# Designing an antibody Fv against a HEPN domain-containing protein from Weeksellaceae

Target sequence: MAINNYEDKSDKTHASAVLLNKNNHYNSSIHCYYYSCFQLLKHFLIEVCNYTEQELNDKTKDKDSHNTIITLAKKYFIENGINSTTLFSCLMLVKKHRITADYKQKFVQKSEVEDVEKKTLYFINDIKKRL

Starting Fv, with the heavy and light chains each numbered sequentially: VH: QVQLVQSGAEVKKPGSSVKVSCKASGGSLSNNVVSWVRQAPGQGLEWMGGIRVRYGRTNYAQKFQGRVTITADESSAYMELSSLRSEDTAVYYCATGGYGIGPLDLAYWGQGTLVTVSS VL: DIQMTQSPSTLSASVGDRVTITCRASQNIDDQLAWYQQKPGKAPNLLIYKASNLLTGVPSRFSGSGSGTEFTLTISSLQPDDLATYYCQQVGLRSTFGQGTKVEVK

A model of the two together, with the target as the first chain:
């Protein structure tokens, strides 16, 4: 029996992002907002697209795992004729802010966290409707 | 190891409905997709539909849309077929995915339930 | 719904023969194809998932290949225990079985 916990992990990571935002820990908050989206996308690939975790691991072991996961998800939308341009534009902007939060000396600002929060909710709500 | 146990054989009249149950032994269906597949005597397998139990979300084969209803709770799944005809005489199976394979690949099968539709 | 065309409908072969069963999908299904074996009076058994992955416990004489629209199940050396009907399945949220191939030993 395969147990897919990525939705539960995504929900908890999102709750952490909200808590960090309330405490003005903006870099960490954006980190958690992005990873909540990423964990939910893994869940989607398993539950809707019929991947196994082993398949996802094999496809990402020698590659940028984030880009590979995003590309696999986009493929589903393309093959099913679903326009996902806005959806994945939101994710890519959240990812861009996460890169700043994690890997640049510049601190992200409150206005950037508010934008990320909005885009994260849009992304999560859309993916959850398709579960 | 998941074991699926189905309800017993039924004899039904044309125009009636049948509800077949599928119970998971030693576990919960909450994280499963339960699929329903039938097989008329001497014929092949025919996929009818499935339910993602956690979300209560169903998908049905086009042929059965409007006549089949699949439901589930944490321990059992149910398939109800309405407006029965003689060609609905078949063995009805429930099935789920397994560990290390996809949730939609049918690794575990119930024993089957014979439904006979005759006047 | 996706159509699955399986051939042959019936196959007769001798013990030790190499047996090939084919399945064609009406549109691209990538590797989302499963193969099942069913013996009379029994539920089907999953043999192969995702076109080529042999389920644990299935004899190594069984193999699967293909992607896209064309798929094959091969039994490298037919055994008496392989007398059964074999089905392919397009696997997805909506699914379709092929019509089956009855394999007879002789």

Binding was never measured, and all structures and outcomes described here were computed by a prediction model.

## Heavy Leu29Phe

The heavy Leu29Phe variant was predicted to bind on par with the running best, at this point the starting design. Leu29, in CDR-H1, had no stable contact with the target, whereas the larger phenylalanine packed against target Met1. Contact with a chain terminus, which is often mobile, apparently added little, and the substitution was not kept.

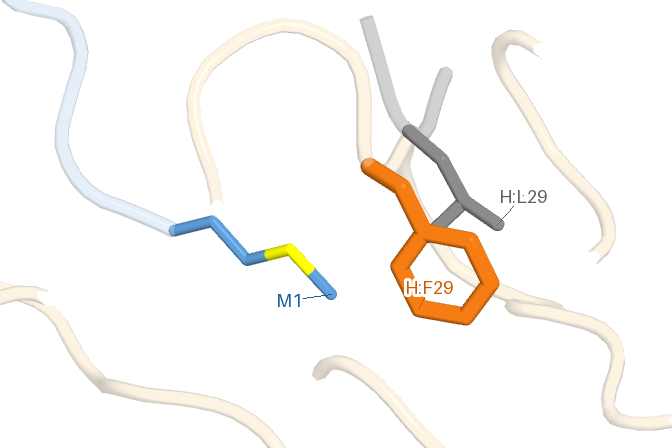
Heavy Leu29Phe and target Met1, with the old side chain in gray, the new one in orange and the target in blue. Each close-up shows one of several predicted models, with close polar atoms joined by dashes; a bond that most other predictions lack is treated as absent in the text.

## Heavy Ser28Asp

Our model estimated that heavy Ser28Asp left binding essentially unchanged. This CDR-H1 serine only grazed target Met1, and aspartate made no lasting contact. The new charge seemed too peripheral to matter, and Ser28 stayed.

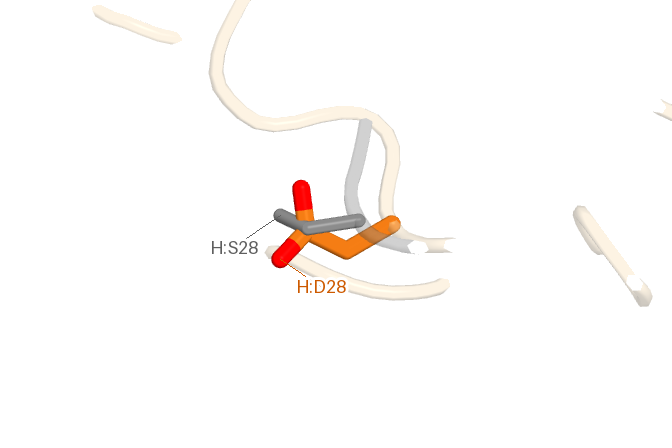
Heavy Ser28Asp, with no target residue close enough to be drawn.

## Heavy Gly100Ser

For heavy Gly100Ser, the predicted result was a gain in binding over the running best. In CDR-H3, glycine had brushed target Ala2 and Thr52, and serine brushed only Thr52. Elsewhere, light Lys50 gained packing against target Asn50.

The serine's own contacts did not explain the gain. Glycine allows unusual backbone freedom, so adding a side chain may have steadied the loop. This candidate became the running best.

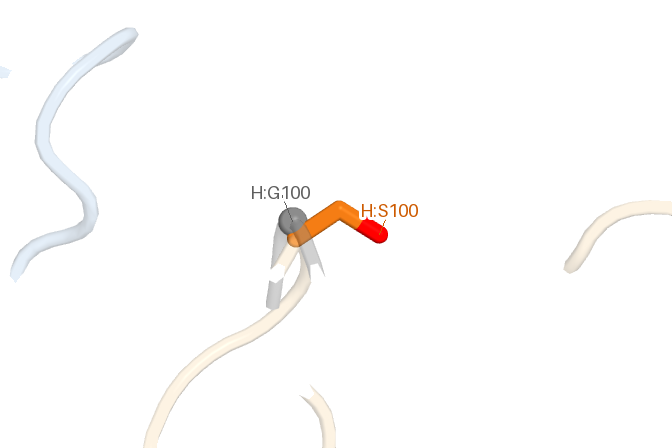
Heavy Gly100Ser, with no target residue near enough to appear.

## Heavy Leu29Phe with Ser100 in place

When heavy Leu29Phe was tried on the new running best, the modelled strength of the interaction was preserved. This time neither leucine nor phenylalanine held a contact with the target, suggesting that the earlier packing on target Met1 had been incidental. The running best stood.

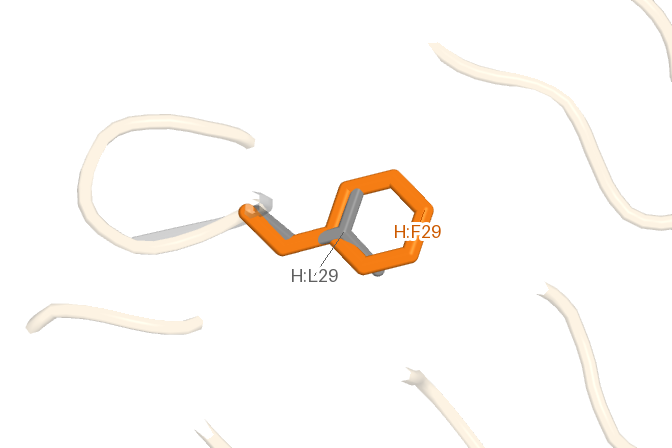
Heavy Leu29Phe, with no target residue within drawing range.

## Heavy Asp105Asn

Heavy Asp105Asn against the running best was a tie in predicted binding. Asp105, in CDR-H3, formed a hydrogen bond with target Asn50, a loop residue, while the similarly sized but neutral asparagine only touched it lightly. Neither that bond nor the negative charge appeared essential. Asp105 was retained.

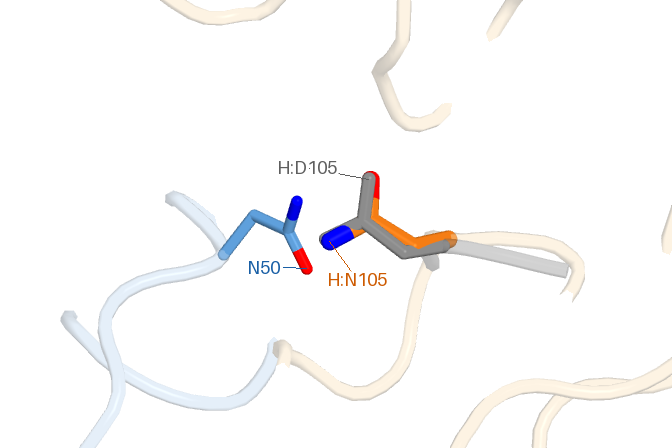
Heavy Asp105Asn beside target Asn50.

## Heavy Leu104Lys

The heavy Leu104Lys variant was expected to bind far more weakly than the running best. At this CDR-H3 position, both residues packed on target Asn50 and hydrogen-bonded to it through their backbone. Light Leu93 also gained packing on target Tyr76.

These contacts did not account for the loss. One possibility is that lysine put a charge, which is costly to strip of water, where a nonpolar side chain fitted better. Leucine stayed.

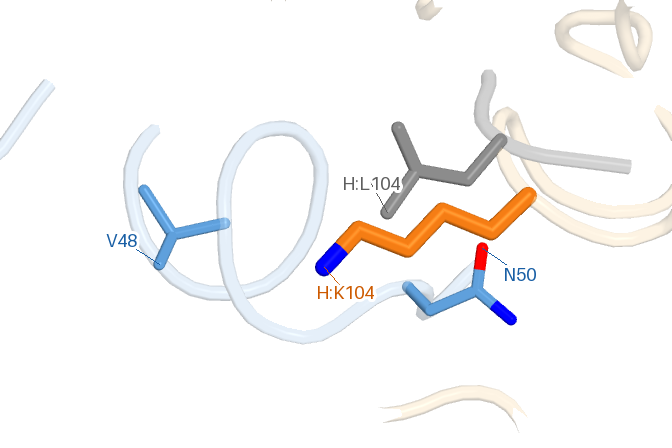
Heavy Leu104Lys with target Val48 and Asn50.

## Heavy Leu29Phe and light Asp30Ser

Our model estimated that heavy Leu29Phe and light Asp30Ser together boosted binding. Heavy position 29 again made no stable contact. Light Asp30, in CDR-L1, had formed a salt bridge with target Lys75 but also lay near the like charge of target Glu79, and serine merely skimmed both. Light Asp31 no longer sat close to target Glu55, another like charge. Heavy Asn32 gained a hydrogen bond and packing with target Glu47, and heavy Arg52 gained a hydrogen bond to the backbone of target Leu131.

Leu29Phe alone had been neutral on this same background, which pointed to Asp30Ser, although the two may have cooperated. Relieving repulsion plausibly outweighed losing a salt bridge. Both substitutions entered the running best.

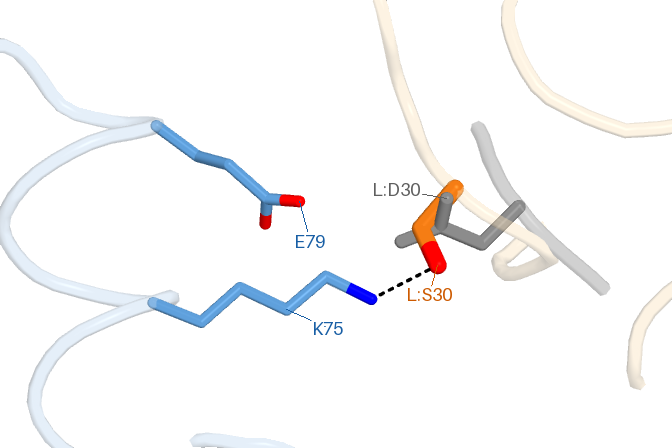
Light Asp30Ser with target Lys75 and Glu79.

## Heavy Arg54Asn

For heavy Arg54Asn, the computed result was a large loss of binding relative to the running best. Arg54, in CDR-H2, formed salt bridges with target Glu7 and Asp8, acidic neighbours on a helix. The shorter, neutral asparagine only grazed target Met1. Heavy Arg52 also lost its hydrogen bond to target Leu131, and heavy Tyr99 its packing on target Ala2 and Asn4.

The acidic patch seemed to need a long, positive side chain, which may also have held nearby contacts in place. Arginine was kept.

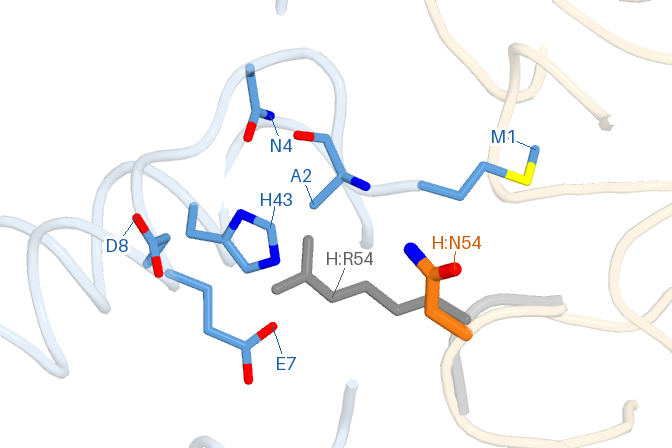
Heavy Arg54Asn with target Met1, Ala2, Asn4, Glu7, Asp8 and His43.

## Heavy Arg52Lys and light Lys50Phe

With heavy Arg52Lys and light Lys50Phe, the predicted interaction was greatly weakened. Heavy Arg52, in CDR-H2, had hydrogen-bonded to the backbone of target Arg130 and Leu131 and packed on Leu131. Light Lys50, in CDR-L2, had packed on target Asn50 and Glu55, with a hydrogen bond to the backbone of the former and a salt bridge to the latter.

The model could not place the variant reliably, so its contacts were unknown. Lysine lacks arginine's broad hydrogen-bonding group, and phenylalanine cannot form a salt bridge. Either change could have been responsible, and neither was kept.

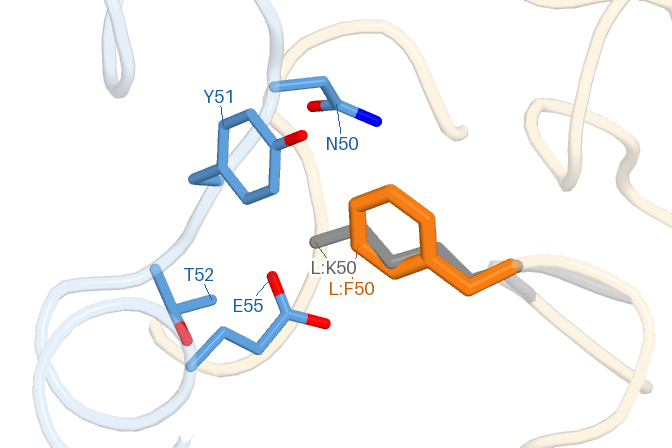
Light Lys50Phe, laid onto the earlier design's pose, with target Asn50, Tyr51, Thr52 and Glu55.

## Light Gln32Gly

Light Gln32Gly against the running best gave a large advantage in predicted binding to the running best. Gln32, in CDR-L1, hydrogen-bonded to target Asn50, while glycine, having no side chain, made no stable contact. Heavy Tyr99 also lost packing on target Asn4, and heavy Pro103 on target Ile46. The glutamine may therefore have both gripped the target and supported CDR-H3. It stayed.

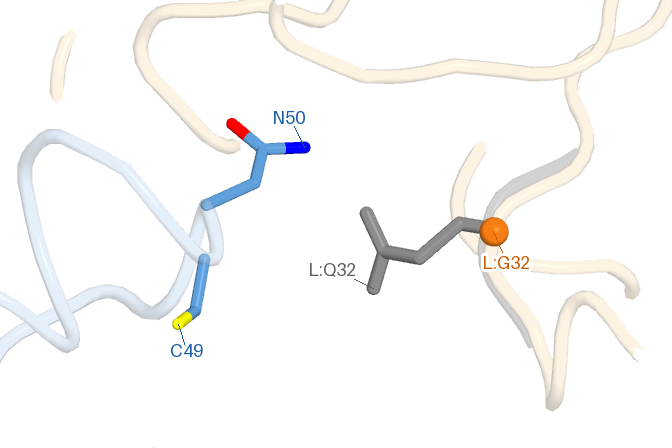
Light Gln32Gly with target Cys49 and Asn50.

## Heavy Ile101Tyr

The heavy Ile101Tyr variant was predicted to bind much more weakly than the running best. At this CDR-H3 position, isoleucine and tyrosine alike made only slight contact with target Thr52, so the contacts offered no explanation. The compact, branched isoleucine may have helped shape the loop, and it was retained.

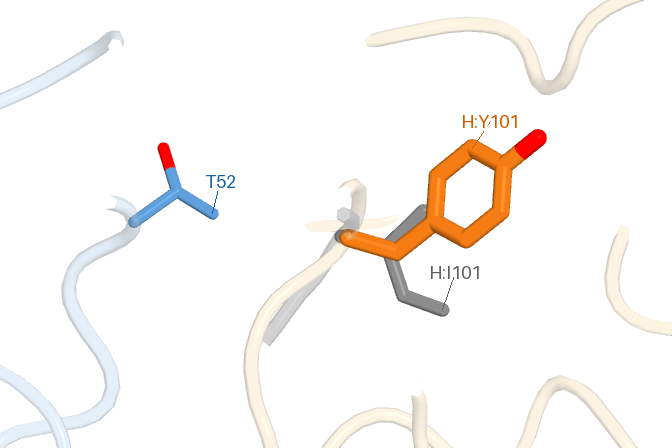
Heavy Ile101Tyr near target Thr52.

## Heavy Gly98Asp

Our model estimated that heavy Gly98Asp boosted binding. Neither residue made a stable contact with the target, so any benefit was presumably indirect. As at heavy position 100, replacing a glycine may have restricted CDR-H3 to a favorable shape. This candidate became the running best.

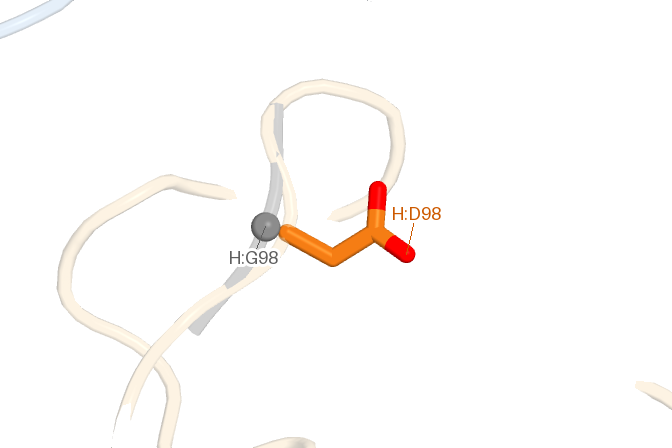
Heavy Gly98Asp, with no target residue close enough to be shown.

## Heavy Ser100Ala

For heavy Ser100Ala, the predicted result was parity in binding with the running best. Serine lightly touched target Ala2 and Thr52 in this background, and alanine touched only Thr52. The hydroxyl group thus looked dispensable, consistent with the earlier gain having come from replacing glycine with a small side chain. Serine stayed.

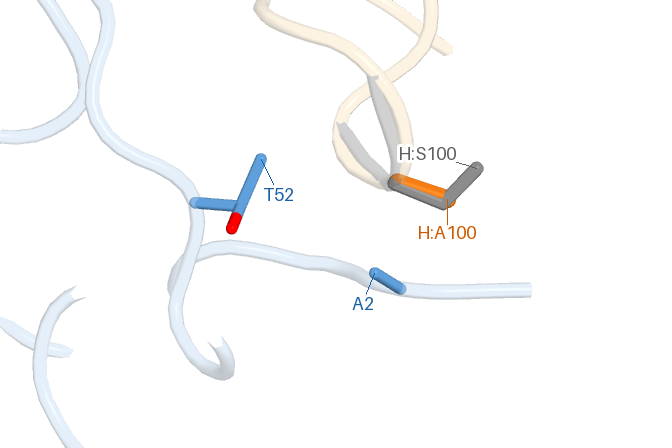
Heavy Ser100Ala with target Ala2 and Thr52.

## Heavy Tyr99Gln and heavy Pro103Met

With heavy Tyr99Gln and Pro103Met, both in CDR-H3, the modelled interaction was sharply weakened. Tyr99 had packed on target Ala2, Ile3, Asn4, Ile46 and Glu47 and hydrogen-bonded to Glu47, whereas glutamine only skimmed the target's N-terminal residues and Thr52. Pro103 had packed on target Ile46 and Asn50, while methionine instead made a backbone hydrogen bond to Asn50. Heavy Tyr55 gained packing on target His43, but heavy Asn32 lost its hold on target Glu47, and heavy Arg52 its bond to target Arg130.

Losing the broad aromatic surface or the rigid proline could each have been costly, and this candidate could not separate the two. Neither substitution was kept.

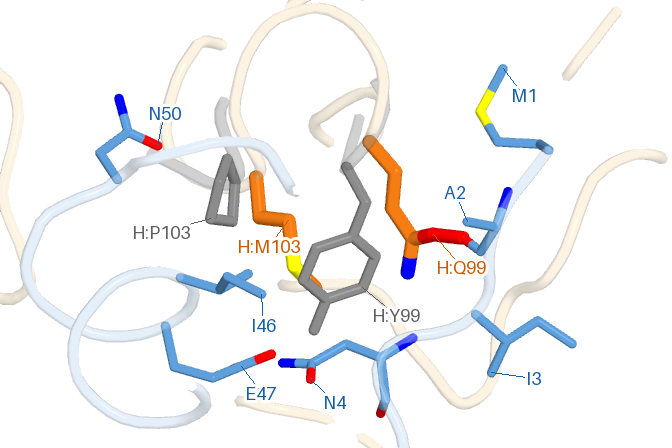
Heavy Tyr99Gln and Pro103Met with target Met1, Ala2, Ile3, Asn4, Ile46, Glu47 and Asn50.

## Heavy Arg54Ser

Heavy Arg54Ser against the running best gave the advantage in predicted binding to the running best. Serine made no stable contact, giving up arginine's packing on target Glu7 and its salt bridges with Glu7 and Asp8. The neighbours rearranged. Heavy Arg57 formed a salt bridge with target Glu7, heavy Tyr55 traded its hydrogen bond from target Glu7 to Asp11, and heavy Asn32 packed on target Ile3. Heavy Arg52 lost its bond to target Arg130 and its packing on Leu131.

Partial compensation by heavy Arg57 might explain why the loss was milder than with asparagine, though the backgrounds differed. Arg54 remained.

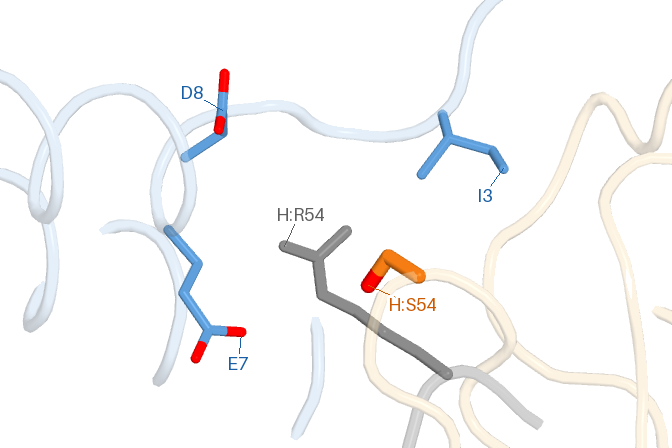
Heavy Arg54Ser with target Ile3, Glu7 and Asp8.

## Heavy Ile101Asp

The heavy Ile101Asp variant was expected to bind far more weakly than the running best. Isoleucine had only grazed target Thr52, and with aspartate no reliable binding arrangement emerged. A negative charge near target Glu53 and Glu55 may have been unfavorable, but neutral tyrosine had also fared badly, so a structural role for isoleucine fitted both results better. It was kept.

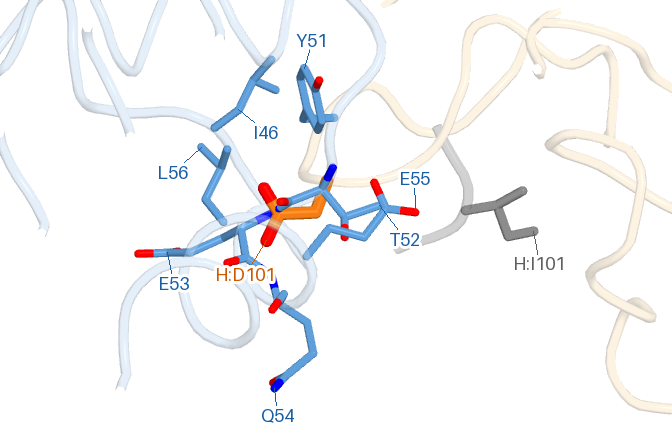
Heavy Ile101Asp, laid onto the earlier design's pose, with target Ile46 and the stretch from Tyr51 to Leu56.

## Heavy Pro103Ala and light Leu93Lys

Our model estimated that heavy Pro103Ala with light Leu93Lys diminished binding. Like methionine before it, alanine exchanged proline's packing on target Ile46 and Asn50 for a backbone hydrogen bond to Asn50. Light Leu93, in CDR-L3, had brushed target Glu47 and Val48, and lysine made no lasting contact. Heavy Arg52 left target Arg130 and Leu131 for a salt bridge with target Glu47 and a hydrogen bond to its backbone.

The new polar contacts apparently did not make up for those lost, though neither substitution could be blamed individually. The running best stood.

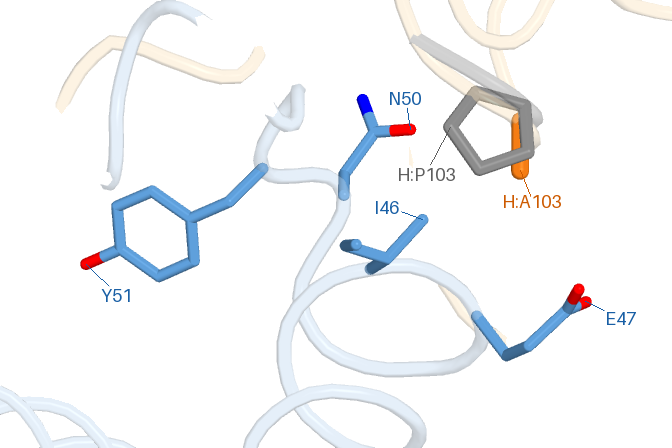
Heavy Pro103Ala with target Ile46, Glu47, Asn50 and Tyr51.

## The overall best

The best design carried heavy Leu29Phe, Gly98Asp and Gly100Ser together with light Asp30Ser. It was predicted to bind far better than the starting design, with a confidently modelled interface, even though none of the new side chains made a firm contact with the target.

Final sequence: VH: QVQLVQSGAEVKKPGSSVKVSCKASGGSFSNNVVSWVRQAPGQGLEWMGGIRVRYGRTNYAQKFQGRVTITADESSAYMELSSLRSEDTAVYYCATGDYSIGPLDLAYWGQGTLVTVSS VL: DIQMTQSPSTLSASVGDRVTITCRASQNISDQLAWYQQKPGKAPNLLIYKASNLLTGVPSRFSGSGSGTEFTLTISSLQPDDLATYYCQQVGLRSTFGQGTKVEVK

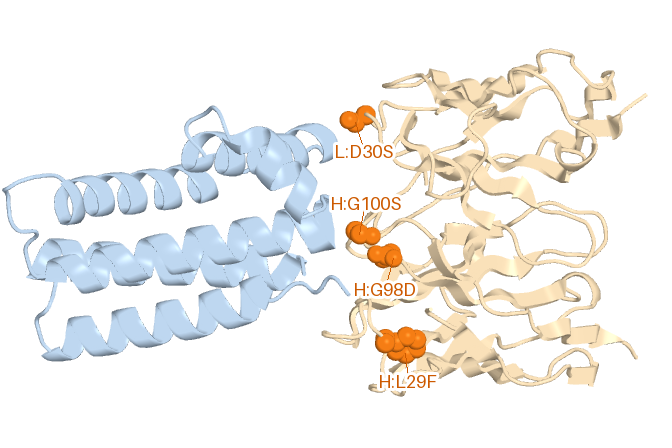
The whole final complex, with the target in pale blue, the binder in pale orange and the side chains that differ from the start as orange spheres.

## What this target wants from a binder

The predictions favored long, positive side chains facing the target's acidic residues, most clearly heavy Arg54 at Glu7 and Asp8. Light Lys50 paired similarly with target Glu55, and heavy Arg52 held the backbone of target Arg130 and Leu131, although these two were only changed together. Heavy Tyr55 and Arg57 also engaged target Leu131 but were never substituted.

Around target Asn50, the predictions favored a hydrogen-bonding glutamine at light 32 and a nonpolar leucine at heavy 104, while heavy 105 accepted aspartate or asparagine. The aromatic heavy Tyr99 and rigid heavy Pro103 covered target Ile46 and its surroundings, with heavy Asn32 bonding to target Glu47. Those rings seemed worth keeping, though neither was tested alone. The rest of CDR-H3 did best with aspartate at 98, serine or alanine at 100 and isoleucine at 101.

The predictions argued against short, neutral residues at heavy 54, lysine at heavy 104, tyrosine or aspartate at heavy 101, glycine at light 32, and probably an acidic residue at light 30, near target Glu79. Substitutions at heavy 28 and 29, near target Met1, made little predicted difference on their own.